Q: The target is an NAD(P)-binding domain-containing protein from the Terrabacteria group.

Target sequence: MSETIVVAGATGYVGRHVVEALDARGYRVLALVRSQERAEAPGPFGAPSLRGRVAEWKVVDYSDSTTLRGVCEGAGRLVSALGVTRQNASPWDIDFLGNLRLLEDAERHGLASFLYVNVLHSESGTSLTMRSKHAFAEALRRSRVAGQIVNPSGYFSDVTDFLLMAKKGFGFTLGDGTAKVNPIHGADLAEFIVEHLAEPSASWDVGGPDTLTYRELEELAFRIAGRRQRILRVRPGILRPLQWAADRSSPRVSNLTRFFLESLRIDAVGTPTGDRRLEPYLRAIHQPPAGNMRSPSLWVEKY

Starting binder: MSEEVKKELIDLFSSLDEKQLEAFFNAIKSEDKESQEIAIDILEEVMDILEKNKDEKSYNYDKIKKIFEKFKKEIKK

In silico complex, binder last:
């Protein structure tokens, strides 16, 4: 009697939390994976193993439409956390074309909704990642399937690099670091997604409960690390040669550099959502509980 | 640094030629002394990452290191 939800990108950080939240709520999960073995192993940044949480597995290749045909048969809705920002695959091939193939199958099988995890400000970005995400979001809005678009500010996992650099004794900001962000824990984002799964077509800007400037993020990281604050202001004089070189190297390097720098330049603030706080999360990563060592990722996820 | 950030740094520096590296380092010379010191410490960490991966990647670590050492001498009084 439970509704079947297809989850694309199920083995990624967000996808794993979505599967866990759906399963906890009694939904029947159909997970699209590249490897069931990898899915049943623990995920990145404390994201859960999918073992015991999935009713049906489909092994797919998002670049091969024949593996995607029919994955939506008998399902009620689809949640896509499919995307690439750190992998070798092209964002156009995965974020846009891969999701488009899933949308076509969802339309073919009369799904009630298709929820897409986008990114804040994809419509104004110049990187291939931003353009690919925006292109799919626009295709989804035009579909006869009810399109639900979630635009997260950023994730707690993304902020951990600030702490790791501060532990080495240095950090940086673009200029004065005044752009604001309110990152969200993946579990809180997943709860939001599942709570809104049955709503009509919508678009939401979603963030966590703590809004900080990038300067304040660096300062927090140094405070937690217990190190003297040493933050490099990266000015246009430094950025311009770097971006110039990256743009002339390869499409992948150009995309990653553009995506990263664009993300730091403008405010990315979503509606405060969930109750997991950033500072306790970072402190747990820095100093996991003594004498009872567990994966820091799993321990931190409970905050 | 996360493994993803390390990979991105390796890819970026792998793609830079000598002229591009010199342009990047020259931009740092125009900053104040404290900024230069922080930038050098960041770049030392980058050099360590590049050294550890030099046998597995397509960049010329010795050439990059040589240009970086020249830059450090030029900044010193």
């Amino acid at each position: 009697m439970s509704e079947t939800i297809v989850v694309a990108g199920a083995t990624g950080y967000v996808g794993r939390h979505v599967v866990e939240a759906l399963d906890a709520r009694g939904y029947r999960v159909l997970a699209l994976v590249r490897s069931q073995e990898r899915a049943e192993a623990p995920g990145p940044f404390g994201a859960p193993s999918l073992r015991g949480r999935v009713a049906e597995w489909k092994v797919v290749d998002y670049s091969d439409s024949t593996t995607l045909r029919g994955v939506c048969e008998g399902a009620g809705r689809l949640v896509s956390a499919l995307g690439v920002t750190r992998q070798n695959a092209s964002p156009w091939d995965i974020d846009f074309l891969g999701n488009l193939r899933l949308l076509e199958d969802a339309e073919r099988h009369g799904l009630a909704s298709f929820l897409y995890v986008n990114v804040l400000h994809s419509e104004s970005g110049t990187s291939l990642t931003m353009r690919s995400k925006h292109a799919f979001a626009e295709a989804l809005r035009r579909s006869r399937v009810a399109g639900q678009i979630v635009n997260p500010s950023g994730y707690f996992s993304d902020v951990t690099d600030f702490l790791l650099m501060a532990k080495k004794g240095f950090g940086f900001t673009l200029g004065d670091g005044t752009a604001k962000v309110n990152p969200i824990h993946g579990a809180d984002l997943a709860e939001f997604i599942v709570e809104h799964l049955a709503e009509p077509s919508a678009s939401w800007d979603v963030g966590g409960p703590d809004t900080l400037t990038y300067r304040e993020l660096e300062e927090l990281a140094f405070r937690i690390a217990g190190r003297r604050q040493r933050i490099l202001r990266v000015r246009p004089g430094i950025l311009r040669p770097l971006q110039w070189a990256a743009d002339r190297s390869s499409p992948r390097v150009s995309n990653l550099t553009r995506f990263f720098l664009e993300s730091l330049r403008i405010d990315a603030v979503g509606t405060p959502t969930g109750d997991r706080r950033l500072e306790p999360y970072l402190r747990a990563i820095h100093q996991p509980p003594a004498g009872n060592m567990r994966s820091p990722s799993l321990w931190v996820e409970k905050y | 640094m996360s493994e993803e950030v390390k990979k991105e740094l390796i890819d970026l520096f792998s793609s830079l030629d000598e002229k591009q590296l010199e342009a990047f380092f020259n931009a740092i010379k125009s900053e104040d002394k404290e900024s230069q010191e922080i930038a050098i410490d960041i770049l030392e960490e980058v050099m360590d990452i590049l050294e550890k991966n030099k046998d597995e990647k397509s960049y010329n670590y010795d050439k990059i290191k040589k240009i970086f050492e020249k830059f450090k001498k030029e900044i010193k009084k």

A: Every structure and outcome here reflects a computed view of the interface, not a laboratory measurement.

Q: The first trial changes the binder by p.Ser2Phe/p.Glu4Ile/p.Ala27Ser/p.Ala39Leu. What happens?

A: Initially, Ser2 hydrogen-bonds to target Asp161, Glu4 has no steady partner, Ala27 rests on target Pro241, and Ala39 grazes target Leu232. The set is computed to be unfavorable, so the start remains the parent sequence. Phe2 reaches target Met165, Lys168 and Phe170, and Ile4 meets target Trp299, but the binder shifts and its Asp11 loses a salt bridge to target Arg252. The added hydrophobic contact apparently cannot compensate.

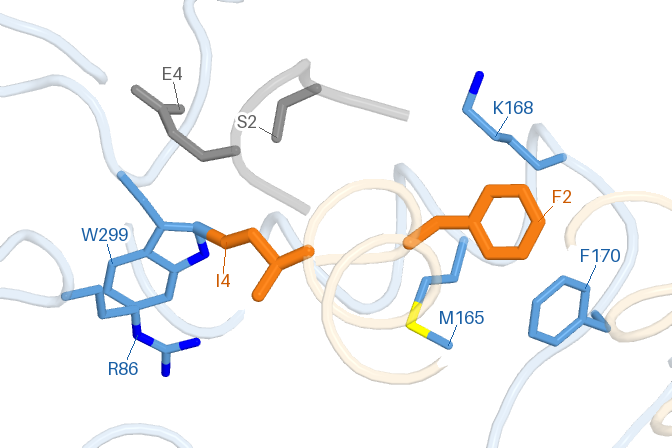
Changes p.Ser2Phe/p.Glu4Ile, old side chains gray and new orange, with the old binder overlaid on the new pose and target Met165, Lys168, Phe170 and Trp299 in blue. Each close-up shows one of several predicted models, with close polar atoms joined by dashes; some don't hold up in repeat predictions, and the text doesn't count them.

Q: What about p.Glu4Asp/p.Leu16Ser/p.Ala23Ile/p.Glu31Asp?

A: In the binder's loops, Leu16 touches target Ala245 and Glu31 pairs with target Arg235; helical Ala23 skims target Pro241. The variant is far inferior by the score. No reliable pose emerges, so contacts cannot explain why.

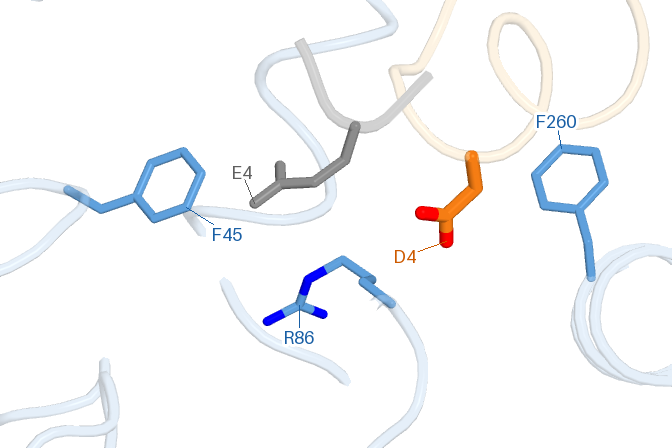
Change p.Glu4Asp, overlaid on the earlier pose, with target Phe45, Arg86 and Phe260.

Q: And p.Gln20Val/p.Ala23Glu/p.Phe24Ile/p.Lys57Ala?

A: On binder helix 2, Gln20 lies against target Trp244 and Ala245, Ala23 near target Pro241, and Phe24 against target Leu242. Lys57 has no lasting contact. This combination is computed to be favorable and becomes the parent sequence. Val20, Glu23 and Ile24 all settle against target Pro241, suggesting a better fit around its nonpolar ring, though no single change can be credited.

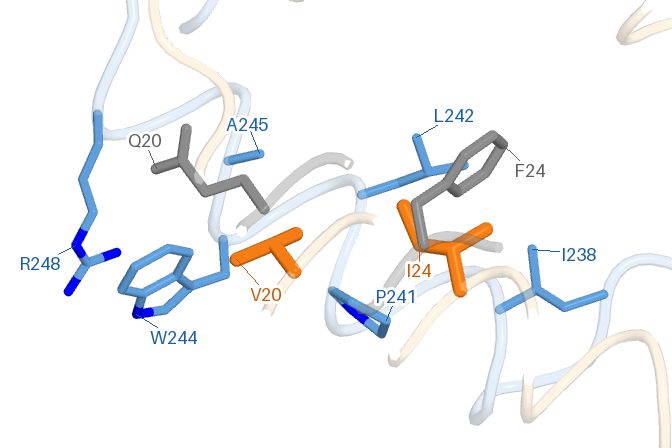
Changes p.Gln20Val/p.Phe24Ile with target Pro241, Leu242, Trp244 and Ala245.

Q: How does p.Glu8Asp/p.Asp11Lys/p.Ser15Ala/p.Glu31Gln fare?

A: On binder helix 1, Glu8 touches target Leu256, while Asp11 and Ser15 hydrogen-bond to target Ser249. Glu31 still pairs with target Arg235. The result is superior by the score, and all four changes carry forward. Asp8 forms a salt bridge with target Arg252, Ala15 fits against target Ala245 and Ser249, and Gln31 hydrogen-bonds to the backbone of target Arg233. Lys11 makes only glancing contact. The new polar pairings may outweigh those given up.

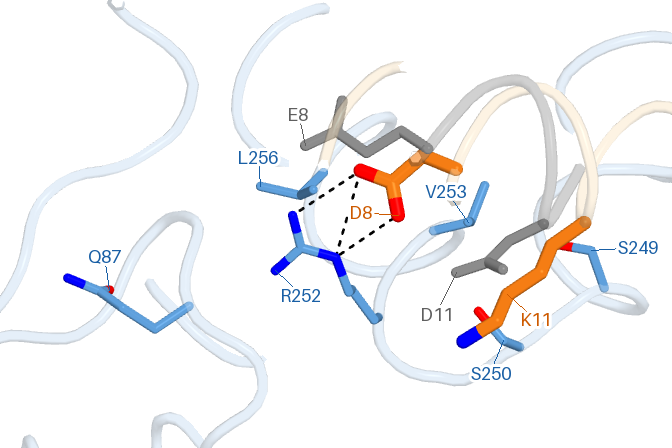
Changes p.Glu8Asp/p.Asp11Lys with target Ser249, Arg252, Val253 and Leu256.

Q: What does p.Ser2Met/p.Asp8Ile do?

A: Ser2 now only brushes target Val300, while Asp8 engages target Arg252 and Val253. The pair is computed to be strongly unfavorable. Met2 finds target Lys168, and Ile8 still touches target Val253 but cannot form the salt bridge, which is probably the costly loss.

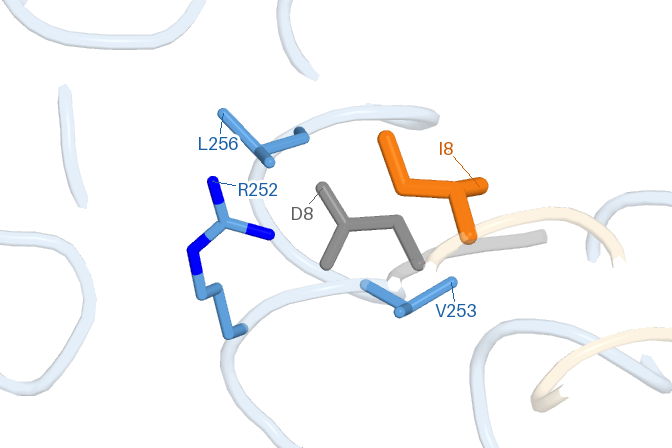
Change p.Asp8Ile with target Arg252, Val253 and Leu256.

Q: What comes of p.Leu12Val/p.Val20Ile/p.Glu23Met/p.Ser35Lys?

A: Leu12, on helix 1, covers target Ala245 and Ala246. Val20 and Glu23 meet target Pro241, and Ser35 grazes target Leu232. By the score this is far inferior, with no dependable pose. Valine may be too short to reach the target's small alanines, but the other changes could also matter.

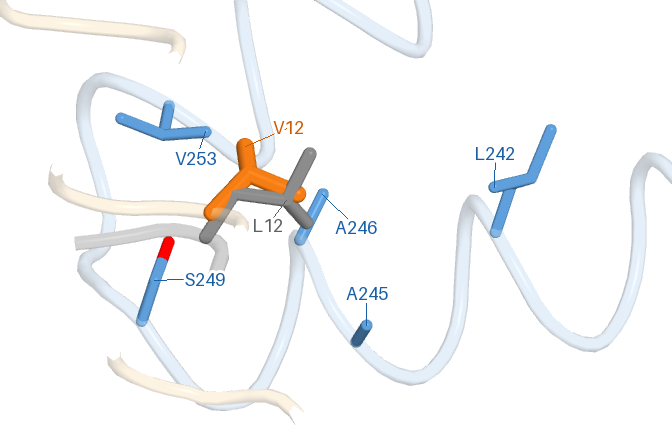
Change p.Leu12Val with target Leu242, Ala245 and Ala246.

Q: And p.Lys11Arg/p.Leu16Gln/p.Ala27Val/p.Ile38Val?

A: Lys11 sits loosely near target Ser249, Leu16 on target Ala245, Ala27 on target Gly237 and Ile238, and helix 3's Ile38 on target Arg230 and Leu232. These changes are computed to be very unfavorable. Gln16 gains a hydrogen bond to the target backbone, and both new valines keep their predecessors' partners. However, Arg11 approaches target Arg252, and binder Val20 leaves target Pro241. Charge repulsion and disturbed packing are plausible causes.

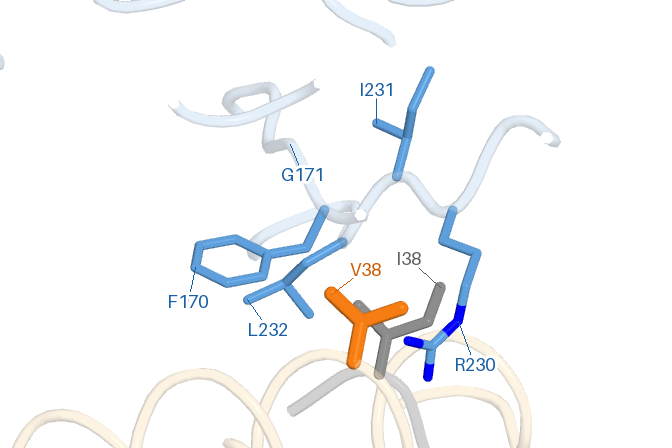
Change p.Ile38Val with target Arg230, Ile231 and Leu232.

Q: How about p.Asp8Ala/p.Asp41Glu?

A: Both aspartates form salt bridges, Asp8 with target Arg252 and Asp41, on helix 3, with target Arg230. The variant is markedly inferior by the score. Glu41 keeps its bridge, but Ala8 cannot make one, and binder Glu4 also loses its pairing with target Arg252. That arginine again seems to need acidic partners.

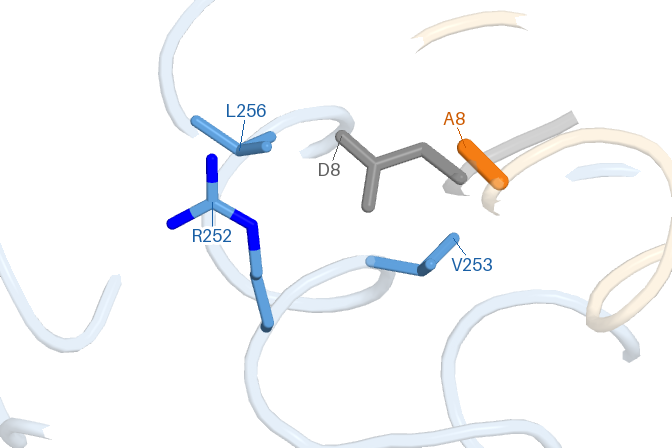
Change p.Asp8Ala with target Arg252, Val253 and Leu256.

Q: What is predicted for p.Lys11His/p.Leu16Gln/p.Ile24Leu/p.Gln31Met?

A: Lys11 skims target Ser249, Leu16 touches target Ala245, Ile24 spans target Pro241 and Leu242, and Gln31 bonds to the backbone of target Arg233. The set is computed to be highly unfavorable. His11 remains peripheral, Leu24 keeps the same partners, and Gln16 adds hydrogen bonds. Met31 lies on target Leu232 and Val234 without the backbone bond. That loss, along with lost packing at binder Ala15, Val20 and Ala27, may be responsible.

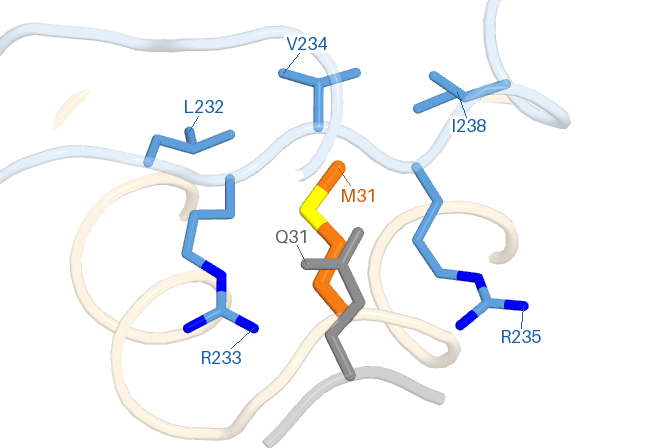
Change p.Gln31Met with target Leu232, Arg233, Val234 and Arg235.

Q: And p.Leu16Met/p.Lys66Glu?

A: Leu16 rests on target Ala245, while Lys66, on helix 4, has no steady target partner. This pair is superior by the score and joins the parent sequence. Met16 touches the same alanine, and Glu66 stays unengaged. Binder Ile38 gains target Ile231 as binder Ile24 loses target Leu242. These contacts do not clearly explain the improvement.

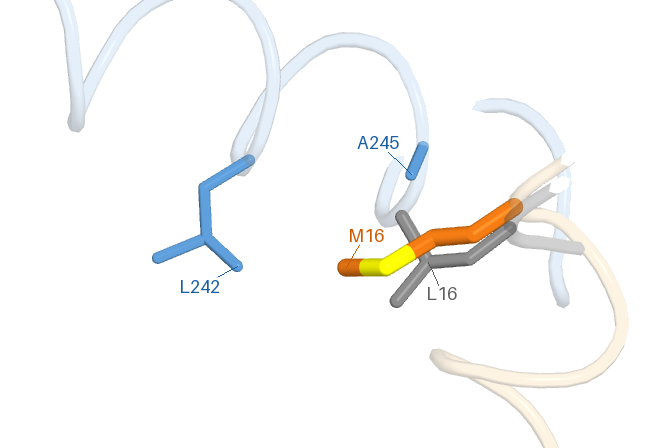
Change p.Leu16Met with target Leu242 and Ala245.

Q: What happens with p.Leu12Tyr/p.Gln31His/p.Glu37Met/p.Asp41Ala?

A: Leu12 now nestles among target Leu242, Ala245 and Ala246, and Gln31 holds the target backbone at Arg233. Glu37 grazes target Arg230, which pairs with Asp41. The combination is computed to be strongly unfavorable, and the binder cannot be placed reliably. Tyrosine may fit the leucine's site poorly, and alanine cannot supply the salt bridge.

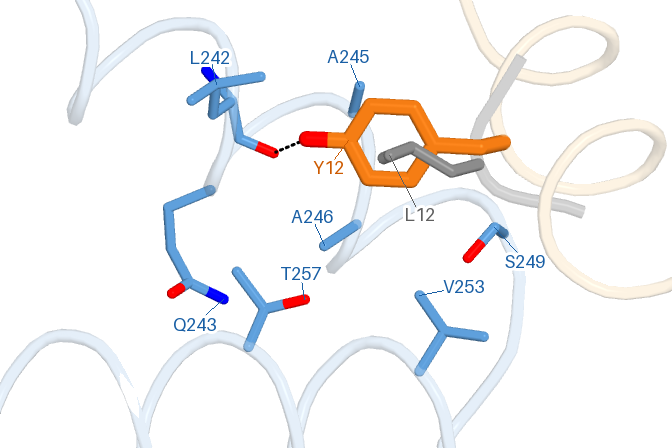
Change p.Leu12Tyr with target Leu242, Ala245, Ala246 and Val253.

Q: How does p.Met1Lys/p.Met16Phe/p.Asp41Glu/p.Glu45Asn compare?

A: Met1 brushes target Lys168, Met16 touches target Ala245, and Asp41 and Glu45 both lean on target Phe170. It is far inferior by the score. Phe16 keeps the alanine contact and Glu41 the salt bridge, but Lys1 and Asn45 have no stable partners. Neither position 41 nor 45 now covers target Phe170, which may account for the decline.

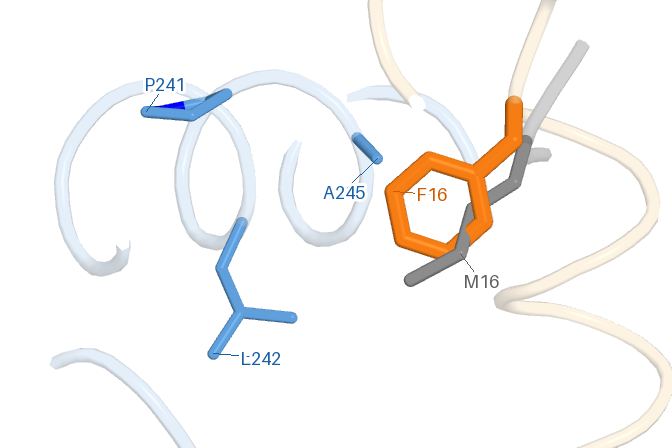
Change p.Met16Phe with target Pro241, Leu242 and Ala245.

Q: What about p.Ala15Val/p.Gln31Lys?

A: Ala15 sits against target Ala245 and Ser249, and Gln31 contacts target Arg233 and Arg235. Together the changes are computed to be very unfavorable. Lys31 preserves the backbone hydrogen bond but puts positive charge beside target Arg235. Val15 additionally reaches target Arg248, while binder Met16 loses target Ala245. Repulsion, crowding or both could be at work.

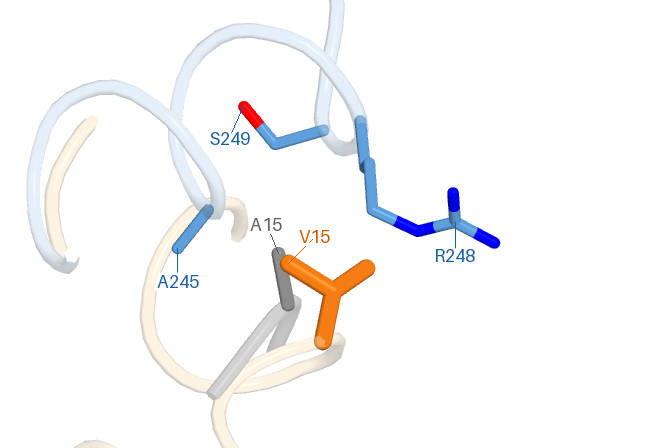
Change p.Ala15Val with target Ala245, Arg248 and Ser249.

Q: And p.Ala27Gly/p.Ile28Leu/p.Gln31Lys/p.Asn53Glu?

A: Ala27 and Ile28, on helix 2, share target Ile238. Gln31 lies along target Arg235, and Asn53 has no regular contact. By the score, the variant is greatly inferior, and its pose is uncertain. Glycine might loosen the helix, and Lys31 might again repel the target arginine.

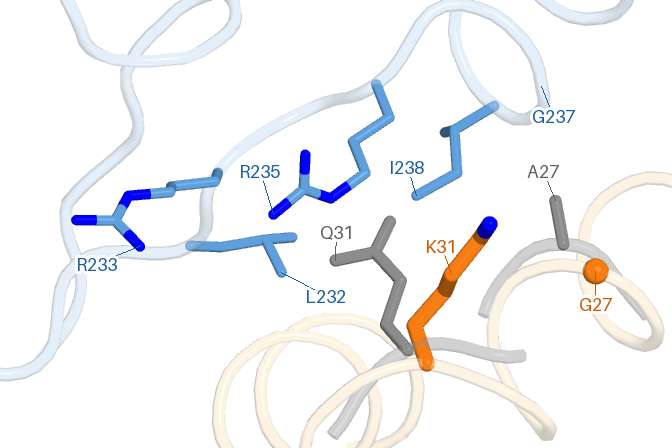
Changes p.Gln31Lys/p.Ala27Gly, overlaid on the earlier pose, with target Arg233, Arg235, Gly237 and Ile238.

Q: What does p.Met16Arg/p.Asp41Glu give?

A: Met16 contacts target Ala245, and Asp41 contacts target Phe170 and Arg230. The pair is computed to be highly unfavorable, yielding no trustworthy pose. Arginine may suit the nonpolar contact badly, although Glu41 also appears in two earlier setbacks and could contribute.

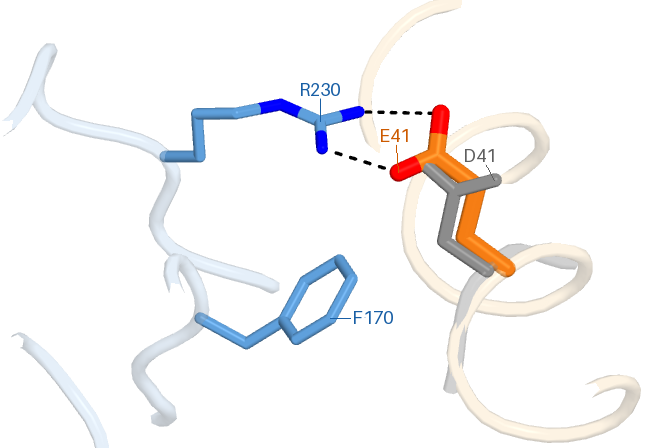
Change p.Asp41Glu with target Phe170 and Arg230.

Q: How does p.Glu4Arg/p.Leu12Gly/p.Glu23Met/p.Ile38Asp fare?

A: Glu4 pairs with target Arg252, Leu12 covers the target helix around Ala245, Glu23 meets target Pro241, and Ile38 lies along target Arg230, Ile231 and Leu232. This variant is far inferior by the score, with no convincing placement. Reversing a paired charge and removing two hydrophobic side chains probably undermines several patches at once.

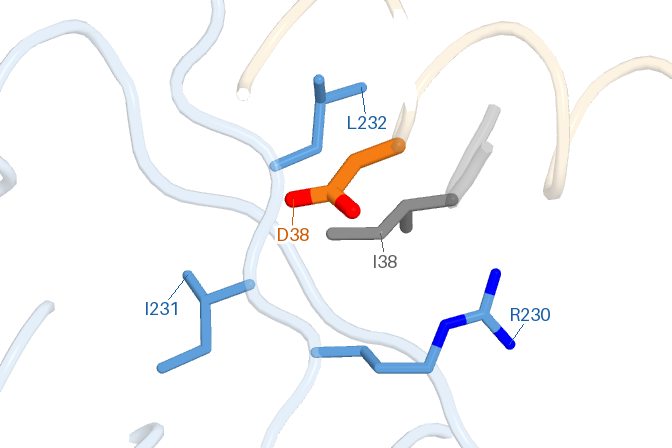
Change p.Ile38Asp with target Arg230, Ile231 and Leu232.

Q: Which design is best overall?

A: The one from the tenth trial, which is far superior to the start by the score and has a confidently predicted interface. It carries p.Glu8Asp/p.Asp11Lys/p.Ser15Ala/p.Leu16Met/p.Gln20Val/p.Ala23Glu/p.Phe24Ile/p.Glu31Gln/p.Lys57Ala/p.Lys66Glu.

Final binder: MSEEVKKDLIKLFSAMDEKVLEEIFNAIKSQDKESQEIAIDILEEVMDILEKNKDEASYNYDKIKEIFEKFKKEIKK

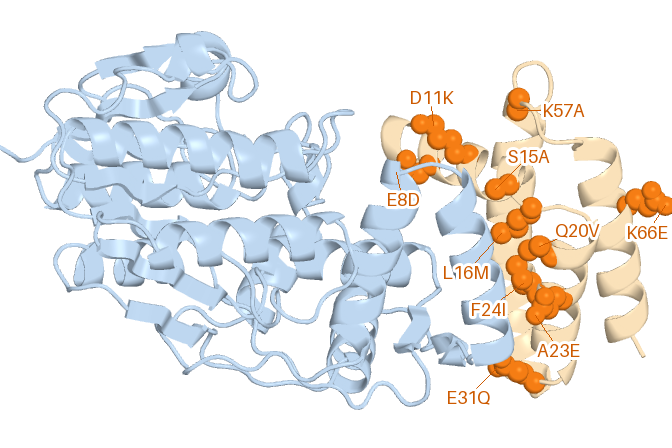
The whole final complex, target pale blue and binder pale orange, with side chains that differ from the start as orange spheres.

Q: What does this target want from a binder?

A: The predictions favor a nonpolar center flanked by acids that meet the target's arginines. On binder helix 1, that means Glu4 and Asp8 facing target Arg252, a leucine at 12 over target Leu242, Ala245 and Ala246, and a small Ala15 followed by a flexible, nonpolar Met16. On helix 2, Val20, Glu23 and Ile24 surround target Pro241, while Ala27 and Ile28 cover target Ile238. Neutral Gln31 hydrogen-bonds to the backbone of target Arg233. On helix 3, hydrophobic Ile38 lies on the target strand, Asp41 pairs with target Arg230, and Asp41, Ile42 and Glu45 cover target Phe170.

The predictions disfavor removing the acid at binder position 8, shrinking or enlarging Leu12, placing polar or aromatic residues at 16, lengthening Asp41, and setting Arg11 or Lys31 beside target arginines. Because every trial combines changes, each preference for a single position remains an inference.